Mutating an antibody Fv against NIF3

The target is NGG1p interacting factor NIF3 from Gammaproteobacteria, possibly a single domain of it.

Target sequence: MLKLVIFIPKTHSDQLKERLWEAGLGKQGKYENCAFTSDGIGSFKPLEGANPTIGNNFDFEKVEEHRVEMLCEEKLKEIAISTIKKYHPYEEPAYEFYKIYT

Starting Fv, numbered sequentially along each chain: VH: EVQLVQSGAEVKEPGSSVKVSCKASGGSSNIKAVSWVRQAPGQGLEWMGVIFIALGTANYAQKFQGRVTITADESTTTVYMELSSLRSDDTALYYCARERILPIFPGGEYKFFDPWGQGTLVTVSS VL: AIRMTQSPSSLSASVGDRVTITCRASQSIGSSLNWYQQKPGKAPKVLIYGASTLQSGVPSRFSGSGSGTDFTLTISRLQPEDFATYYCQQTYSDETSFGGGTKVEIK

The two are predicted to dock like this:
């Protein structure tokens, strides 16, 4: 069993969850459409050389994002990745899989 | 290399509608979103709206809400912008542009337009 | 919508000059500001995104700075091909908006 974690703008998180549920993710016993969604604030500091023309630090541009967690059977991993890549608004979506034991 | 090719110039009567197409071509492309921007003669750039192609969801500038409809045909990688109830001050060059949305980390992104289509001149007779 | 005010609206300069264009936002936009170049009869082209990140293929004489409400595009040594109109764009809000433009003309 895998736990999928996705970071996505709040404006798109409900729609991506719907597509992942349609692909068969988020099933737990007698329940479907299961996910846990939390608000988050990202932070970063660019290192020297991150952009050769940057002479100052970035102010954070706060994008309101959700951290979405969903169970994923191992056989569904490839379908989940293709669903994320298709429907996520970013060109390079941030997502991770954790192997879990229950 | 992504290229955006727009439909040809149009001359329209007041009160009618116009539908401009924007076809993506060239190379392997990962086009997530396309915006529409217009430029009246001798004027600046005015954003009209964006479509997220895979979901088919669009967001519009408040000024154009109710008059503009942006749609996409994912199978042909073509986006359409339709502007209704045309008036003389809608005479402009209409651009489509791919919206790049590049994540930095969760909660951070860069968003900009690259590339742009060649523009479509829409003339509304006065 | 967030209003973007560019200044000056036009300027005349000679090849080799240092040119500075400013853009002011009606509210803080962090670093969510882009700069575009538009030559007559051509579509705009992105020069700088995220206030200071130079797009690939853009000459290093272009630089951007600023955050919050006040932003600057600098051309360190103006070249003949740099005569164009320049636009800033905020992408902080879902309703993006452009500045009014700055026309850079040969003196």
């Amino acid at each position: 069993m895998l736990k999928l974690v996705i970071f996505i703008p709040k404006t798109h998180s409900d729609q991506l969850k719907e597509r992942l549920w349609e692909a068969g993710l988020g099933k737990q016993g007698k329940y479907e459409n299961c996910a846990f969604t939390s608000d988050g604030i990202g932070s970063f500091k660019p290192l020297e050389g991150a952009n050769p023309t940057i002479g100052n630090n970035f102010d954070f541009e706060k994008v309101e994002e959700h951290r979405v967690e969903m169970l994923c059977e191992e056989k569904l991993k490839e379908i989940a990745i293709s669903t994320i890549k298709k429907y996520h608004p970013y060109e390079e979506p941030a997502y991770e899989f954790y192997k879990i034991y229950t | 290399e992504v290229q955006l090719v727009q439909s040809g110039a149009e001359v329209k009567e007041p009160g009618s509608s116009v539908k401009v197409s924007c076809k993506a071509s060239g190379g392997s492309s990962n086009i997530k979103a396309v915006s529409w921007v217009r430029q009246a003669p001798g004027q600046g750039l005015e954003w009209m709206g964006v479509i997220f192609i895979a979901l088919g969801t669009a967001n519009y500038a408040q000024k154009f809400q109710g008059r503009v409809t942006i749609t996409a045909d994912e199978s042909t990688t073509t986006v359409y912008m339709e502007l209704s109830s045309l008036r003389s001050d809608d005479t402009a060059l209409y651009y489509c542009a791919r919206e790049r949305i590049l994540p930095i980390f969760p909660g951070g992104e860069y968003k900009f337009f690259d590339p742009w289509g060649q523009g479509t001149l829409v003339t509304v007779s006065s | 919508a967030i209003r973007m005010t560019q200044s000056p609206s036009s300027l005349s300069a000679s090849v080799g000059d240092r040119v500075t264009i400013t853009c002011r936002a009606s509210q803080s936009i962090g670093s969510s500001l882009n700069w575009y170049q538009q030559k007559p009869g051509k579509a705009p082209k992105v020069l700088i995104y995220g206030a200071s990140t130079l797009q690939s293929g853009v000459p290093s004489r272009f630089s951007g700075s600023g955050s919050g409400t006040d932003f600057t595009l600098t051309i360190s040594r103006l070249q003949p091909e740099d005569f164009a109109t320049y636009y800033c764009q905020q992408t902080y809000s879902d309703e993006t908006s452009f500045g009014g433009g700055t026309k850079v003309e040969i003196k």

Every structure and every effect on binding described here is a computer prediction, not a measurement.

1. Q: What does heavy-chain N30->T + K32->Y + light-chain S32->K + S52->E do to the starting sequence? A: It gives a predicted loss, and the mutant cannot be placed reliably on the target. In the parent, heavy-chain K32 in CDR-H1 hydrogen-bonds to the backbone of target K85, K86 and H88, while the light-chain S32 backbone bonds to target E61. The other replaced residues only graze the target. Tyrosine probably cannot reproduce the lysine's bonds, but no mutation is isolated.

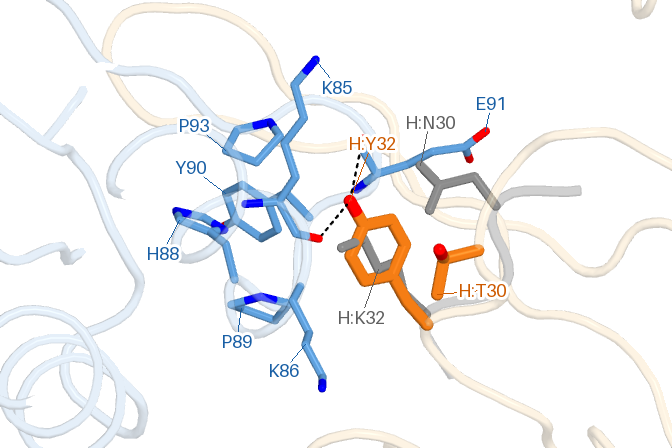
Heavy-chain K32->Y + N30->T near target K85, K86 and H88 to E91, with old side chains gray, new ones orange and target residues blue. Only one of the repeated predictions is pictured each time, with dashes for its possible hydrogen bonds; the text follows the consensus of the predictions, so the two can differ.

2. Q: How does heavy-chain F52->W + E99->F + G107->S + light-chain T53->F fare? A: Predicted binding is about unchanged, so the parent sequence stays. Heavy-chain W52 covers target H12 and P89 as phenylalanine did, and F99 has no lasting contact. In CDR-H3, S107 exchanges glycine's backbone bonds to target V63 and E65 for contact with G42. Light-chain F53 reaches target P46 and N51. The pose shifts, and heavy-chain R98 gains a salt bridge to target E91 while F105 leaves target F44, changes that may cancel.

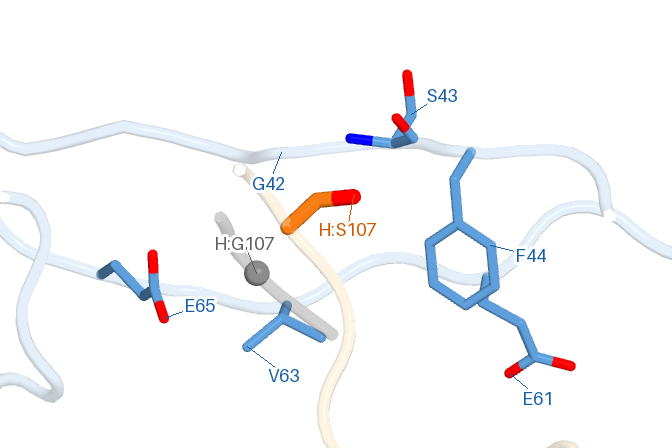
Heavy-chain G107->S near target G42, F44, V63 and E65.

3. Q: What follows from heavy-chain F105->L + G107->I + Y110->Q + light-chain S52->A? A: Neither a gain nor a loss is predicted, and the mutant is set aside. The smaller heavy-chain L105 loses target F44. I107 gives up glycine's backbone bonds but rests against target F7, G42 and E65, which may compensate. Heavy-chain 110 and light-chain 52 make little contact before or after.

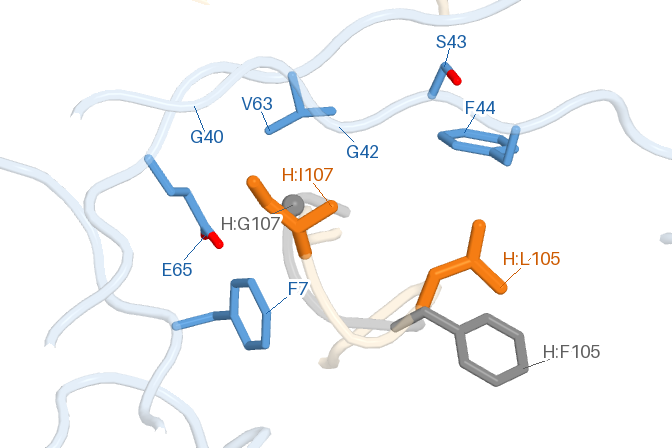
Heavy-chain G107->I + F105->L near target F7, G42, F44 and E65, with the old binder laid onto the new pose.

4. Q: What is the effect of light-chain D94->E? A: Predicted stability stays about level, and the parent is retained. Either acid at this CDR-L3 position merely brushes target T11, so the extra length seems to find no partner.

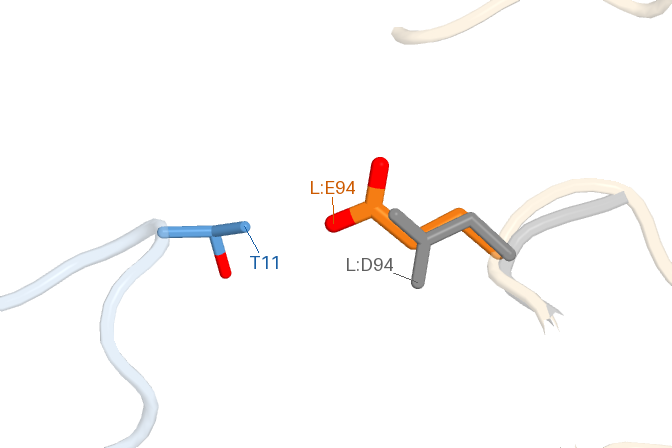
Light-chain D94->E beside target T11.

5. Q: How about heavy-chain K32->I + A54->D + R100->H + G107->M? A: This brings a large predicted loss, with no trustworthy placement on the target, and is discarded. It removes the hydrogen-bonding amine of heavy-chain K32 and the arginine that pairs with target E91. It also puts a charge where A54 meets target K86 and Y87, and bulk where G107 bonds to V63 and E65. Any of these could contribute.

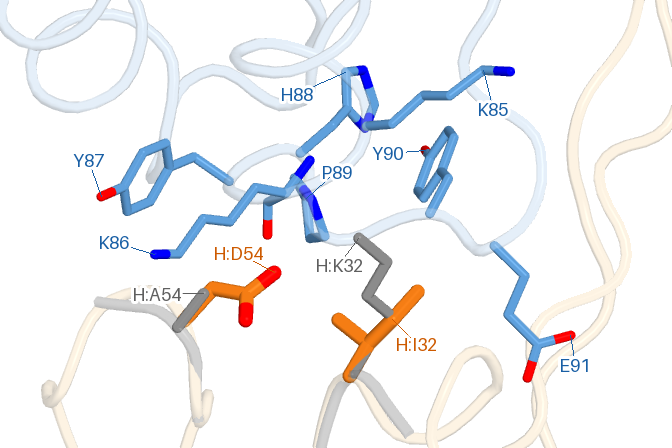
Heavy-chain K32->I + A54->D near target K85 to E91, with the mutant laid onto the earlier design's pose.

6. Q: What does heavy-chain I101->T do? A: It is predicted to stabilize the complex, and the mutant becomes the parent sequence. Isoleucine at this CDR-H3 position lies against target Y90 and makes a backbone-to-backbone bond with E91. Threonine keeps the Y90 contact, still bonds to E91 through its backbone, and adds a hydroxyl bond to the E91 backbone. A small polar side chain apparently suits this exposed stretch of target main chain, even though heavy-chain P103 slips off target Y90.

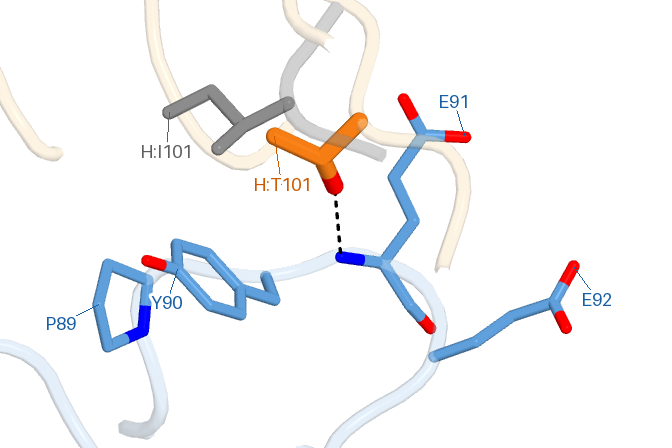
Heavy-chain I101->T beside target P89 to E92.

7. Q: How does heavy-chain I104->M + P106->A + G107->K + light-chain S52->G compare with the parent? A: The result is a predicted loss, so it is dropped. Heavy-chain M104 still meets target F44, but A106 loses proline's contact with target F7, which K107 now touches. Light-chain G52 cannot make serine's bond to the target T53 backbone, although light-chain T53 gains one to target N51. Replacing proline may also loosen CDR-H3, but these effects cannot be separated.

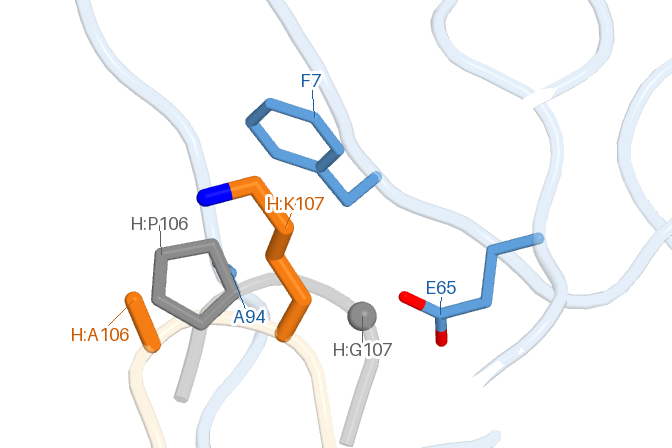
Heavy-chain G107->K + P106->A near target F7, E65 and A94.

8. Q: What happens with heavy-chain K32->I alone? A: The mutation is predicted to destabilize the complex and is not kept. Isoleucine still touches target P89 and E91, but loses Y90 and the bonds to the backbone of K85, K86 and H88. These residues lie at the end of a target helix, where free carbonyls generally welcome a positive amine. That likely explains the preference for lysine.

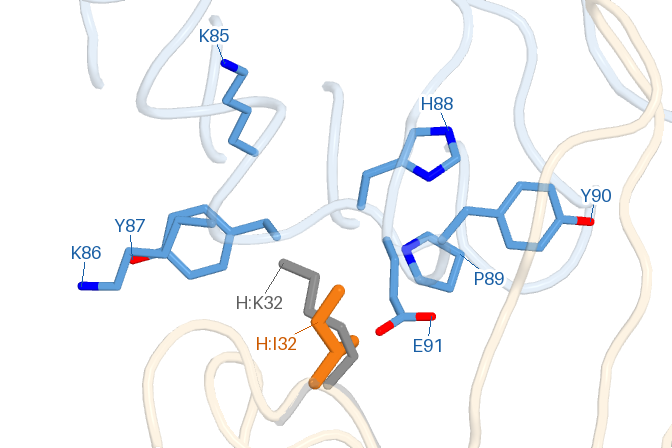
Heavy-chain K32->I near target K85 to E91.

9. Q: What comes of heavy-chain E109->F? A: The prediction is essentially unchanged, as is the parent sequence. Glutamate in CDR-H3 hydrogen-bonds to target Y90, whereas phenylalanine lies against Y90 and E65 without that bond. Heavy-chain T57 gains a bond to target H12, and A54 loses target K86. The exchange looks even, suggesting that position 109 does not need an acid.

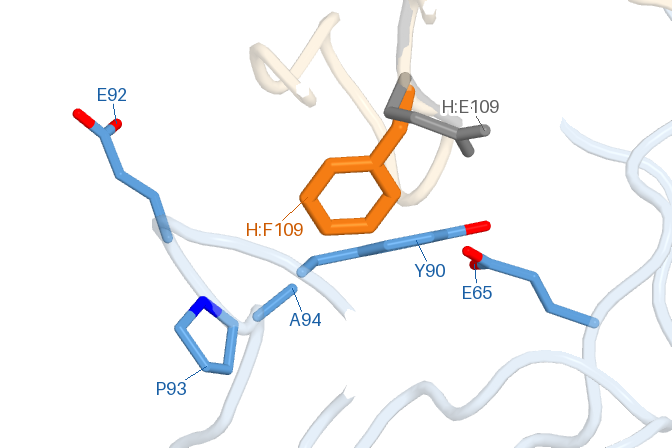
Heavy-chain E109->F near target E65, Y90 and E92.

10. Q: What is the outcome of heavy-chain L55->F + E99->N + R100->K + E109->H? A: It is a predicted gain, and all four mutations carry forward. In CDR-H2, F55 keeps leucine's contacts with target Q15, R19 and Y87 and extends to H12. H109 stays against target Y90 and now hydrogen-bonds to E65 and the E92 backbone. N99 only skims target E91, as glutamate did, and K100 loses arginine's salt bridge to it in this model. Broader contact and the removal of acids facing an acidic patch plausibly help, though no one mutation can be credited.

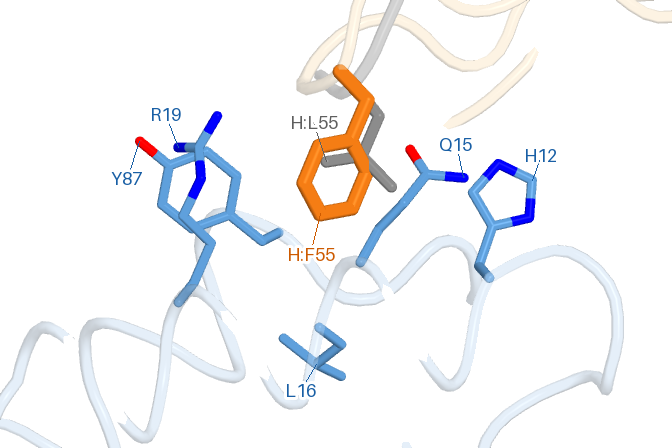
Heavy-chain L55->F among target H12, Q15, L16, R19 and Y87.

11. Q: What does heavy-chain T101->D + light-chain S31->P do? A: The pair is predicted to stabilize the complex and enters the parent sequence. Heavy-chain D101 lies against target Y90 and E91 and bonds to the backbone of both E91 and E92, despite sitting near E91's like charge. In CDR-L1, S31 hardly reaches target E61, whereas proline settles against the target's aromatic F44, F58 and F60. Heavy-chain K111 also meets target Y90. The polar bonds, the nonpolar contact or both could account for the gain.

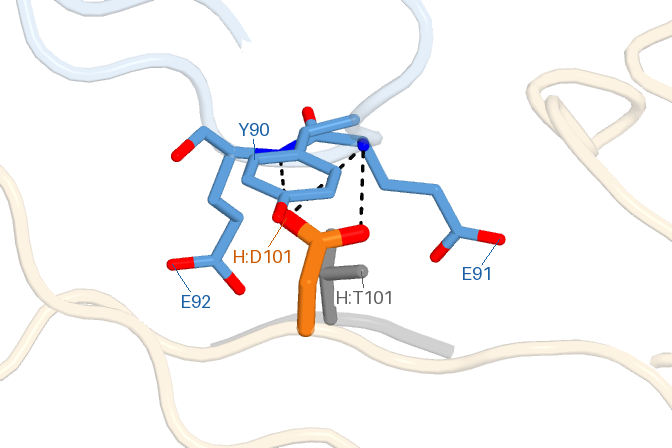
Heavy-chain T101->D beside target Y90, E91 and E92.

12. Q: How does heavy-chain L102->K + Y110->H + light-chain T53->S + D94->E fare? A: A gain is predicted, making this mutant the parent. Heavy-chain K102 forms a salt bridge with target E92, which leucine only grazed, while position 110 remains marginal to target F44. Light-chain S53 lets go of target N51, and E94 no longer shows aspartate's close approach to the like charge of target E64. Since D94->E was neutral in an earlier background, the salt bridge is an appealing explanation, but it is not tested alone.

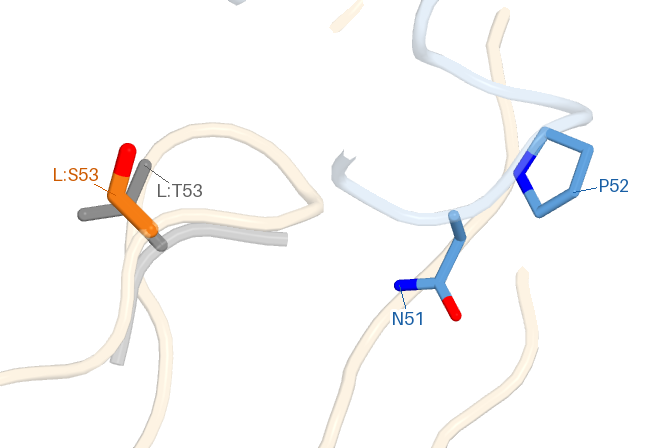
Light-chain T53->S near target N51 and P52.

13. Q: What is the effect of light-chain S52->D? A: Predicted binding hardly moves, and serine stays. Both side chains at this CDR-L2 position sit at the fringe, near target A50. Heavy-chain F105 and light-chain P31 lose contact with target F60, at no evident cost.

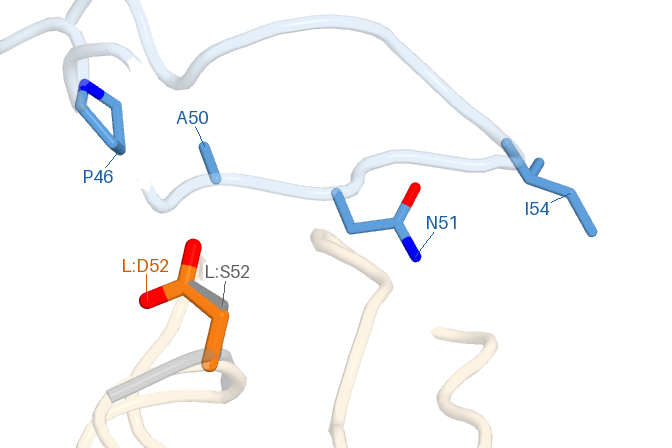
Light-chain S52->D near target P46, A50, N51 and I54.

14. Q: What follows from heavy-chain K32->N + A54->V + I104->Y + light-chain P31->H? A: The mutant is predicted to destabilize the complex and is passed over. Heavy-chain N32 bonds to the backbone of target H88 and Y90 but no longer reaches K85 and K86, and V54 keeps alanine's contact with Y87. Heavy-chain Y104 and light-chain H31 both stay on target F44 and bond to E61, but both leave F60. The new hydrogen bonds apparently fail to repay what is lost, and the lysine is a suspect given mutant 8.

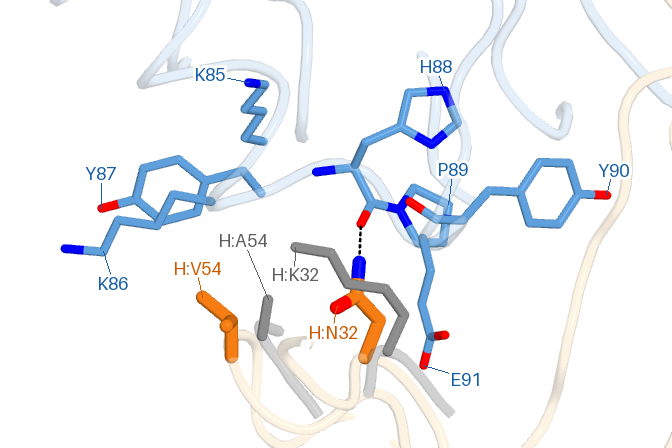
Heavy-chain K32->N + A54->V near target K85 to E91.

15. Q: How about heavy-chain K100->R + D101->I + G108->F + K111->A? A: A large loss is predicted, and the parent stands. R100 preserves the salt bridge that K100 makes to target E91 in this parent. I101 keeps target Y90 but forfeits the bonds to the E91 and E92 backbone, and A111 loses both Y90 and a salt bridge to target E64. F108 gains target G42, F44, E61 and V63, while heavy-chain K102 parts from target E92 and F105 from G42 and F60. The added bulk seems a poor substitute for the polar links.

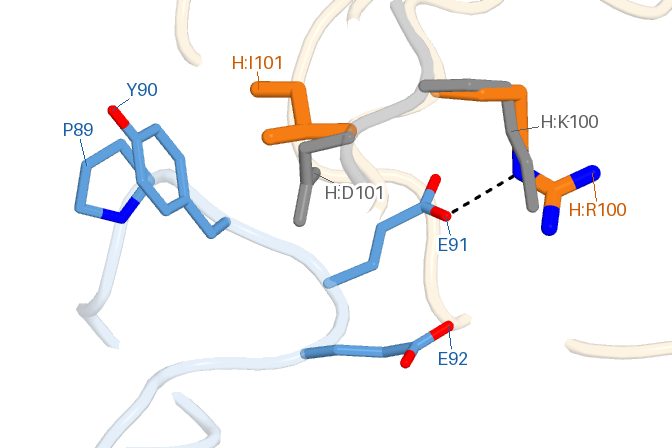
Heavy-chain D101->I + K100->R beside target P89 to E92.

16. Q: What does heavy-chain K102->L + H109->P do? A: It is predicted to destabilize the complex greatly, so neither mutation is kept. L102 cannot form the salt bridge with target E92. P109 still touches target Y90 but has no donor for E65 or the E92 backbone. The pose shifts, and heavy-chain K100 loses its bridge to target E91. Earlier parents tolerated leucine at 102, so proline may add strain in the loop, though its share is unknown.

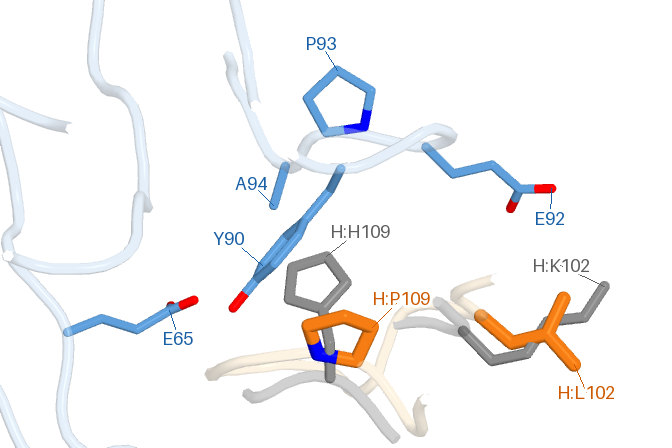
Heavy-chain H109->P + K102->L near target E65, Y90 and E92.

17. Q: What comes of heavy-chain R98->M + P106->A + light-chain P31->A + E94->Q? A: The predicted loss is large, and the parent is unchanged. Heavy-chain M98 gives up arginine's salt bridge to target E91, and A106 retains only a faint contact with target F7. Light-chain A31 largely withdraws from target F44 and F60, while Q94 remains peripheral. Heavy-chain N30 also loses target E91, and F105 loses F44. Weakening the charged and aromatic contacts together probably explains the drop.

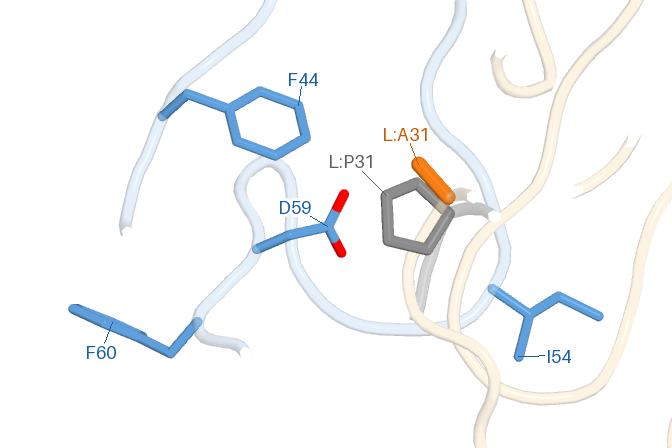
Light-chain P31->A near target F44, I54, D59 and F60.

The best design is mutant 12, a large predicted gain over the start, with a confidently modelled interface. It carries heavy-chain L55->F + E99->N + R100->K + I101->D + L102->K + E109->H + Y110->H + light-chain S31->P + T53->S + D94->E.

Final sequence: VH: EVQLVQSGAEVKEPGSSVKVSCKASGGSSNIKAVSWVRQAPGQGLEWMGVIFIAFGTANYAQKFQGRVTITADESTTTVYMELSSLRSDDTALYYCARNKDKPIFPGGHHKFFDPWGQGTLVTVSS VL: AIRMTQSPSSLSASVGDRVTITCRASQSIGPSLNWYQQKPGKAPKVLIYGASSLQSGVPSRFSGSGSGTDFTLTISRLQPEDFATYYCQQTYSEETSFGGGTKVEIK

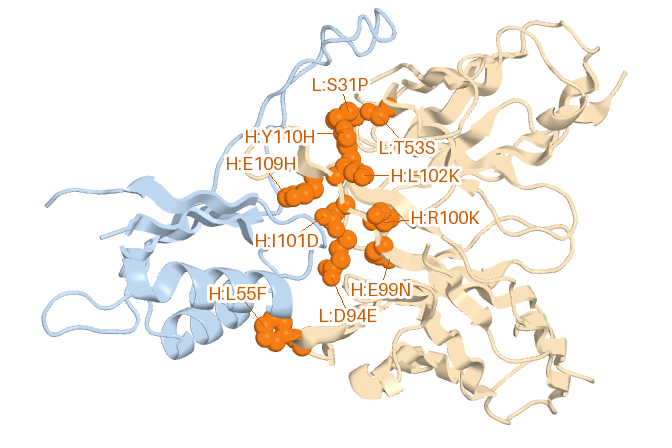
The whole final complex, with the target pale blue, the binder pale orange and side chains that differ from the start as orange spheres.

The predictions favor a binder that meets the target's acidic residues with positive charges and hydrogen-bond donors. Heavy-chain R98 and K100 pair with target E91, K102 with E92 and K111 with E64, while H109 bonds to E65. Exposed target backbone matters too, with the clearest evidence from single mutations: heavy-chain 32 favors lysine at the helix end around target K85 and K86, and heavy-chain 101 favors a small polar side chain beside target E91.

Around these polar links, the models favor nonpolar contact. Heavy-chain F52 and F55 cover target H12, P89, Q15, R19 and Y87, and P106 meets F7. Heavy-chain I104 and F105 join light-chain P31 on target F44 and F60, although much of this support comes from combined mutations.

The predictions argue against replacing heavy-chain K32 or returning to isoleucine at 101. Less conclusively, they disfavor removing the CDR-H3 positive charges, putting proline at heavy-chain 109, or giving up the prolines at heavy-chain 106 and light-chain 31. The single changes tried at light-chain 52 and 94, on the rim of the interface, make little predicted difference.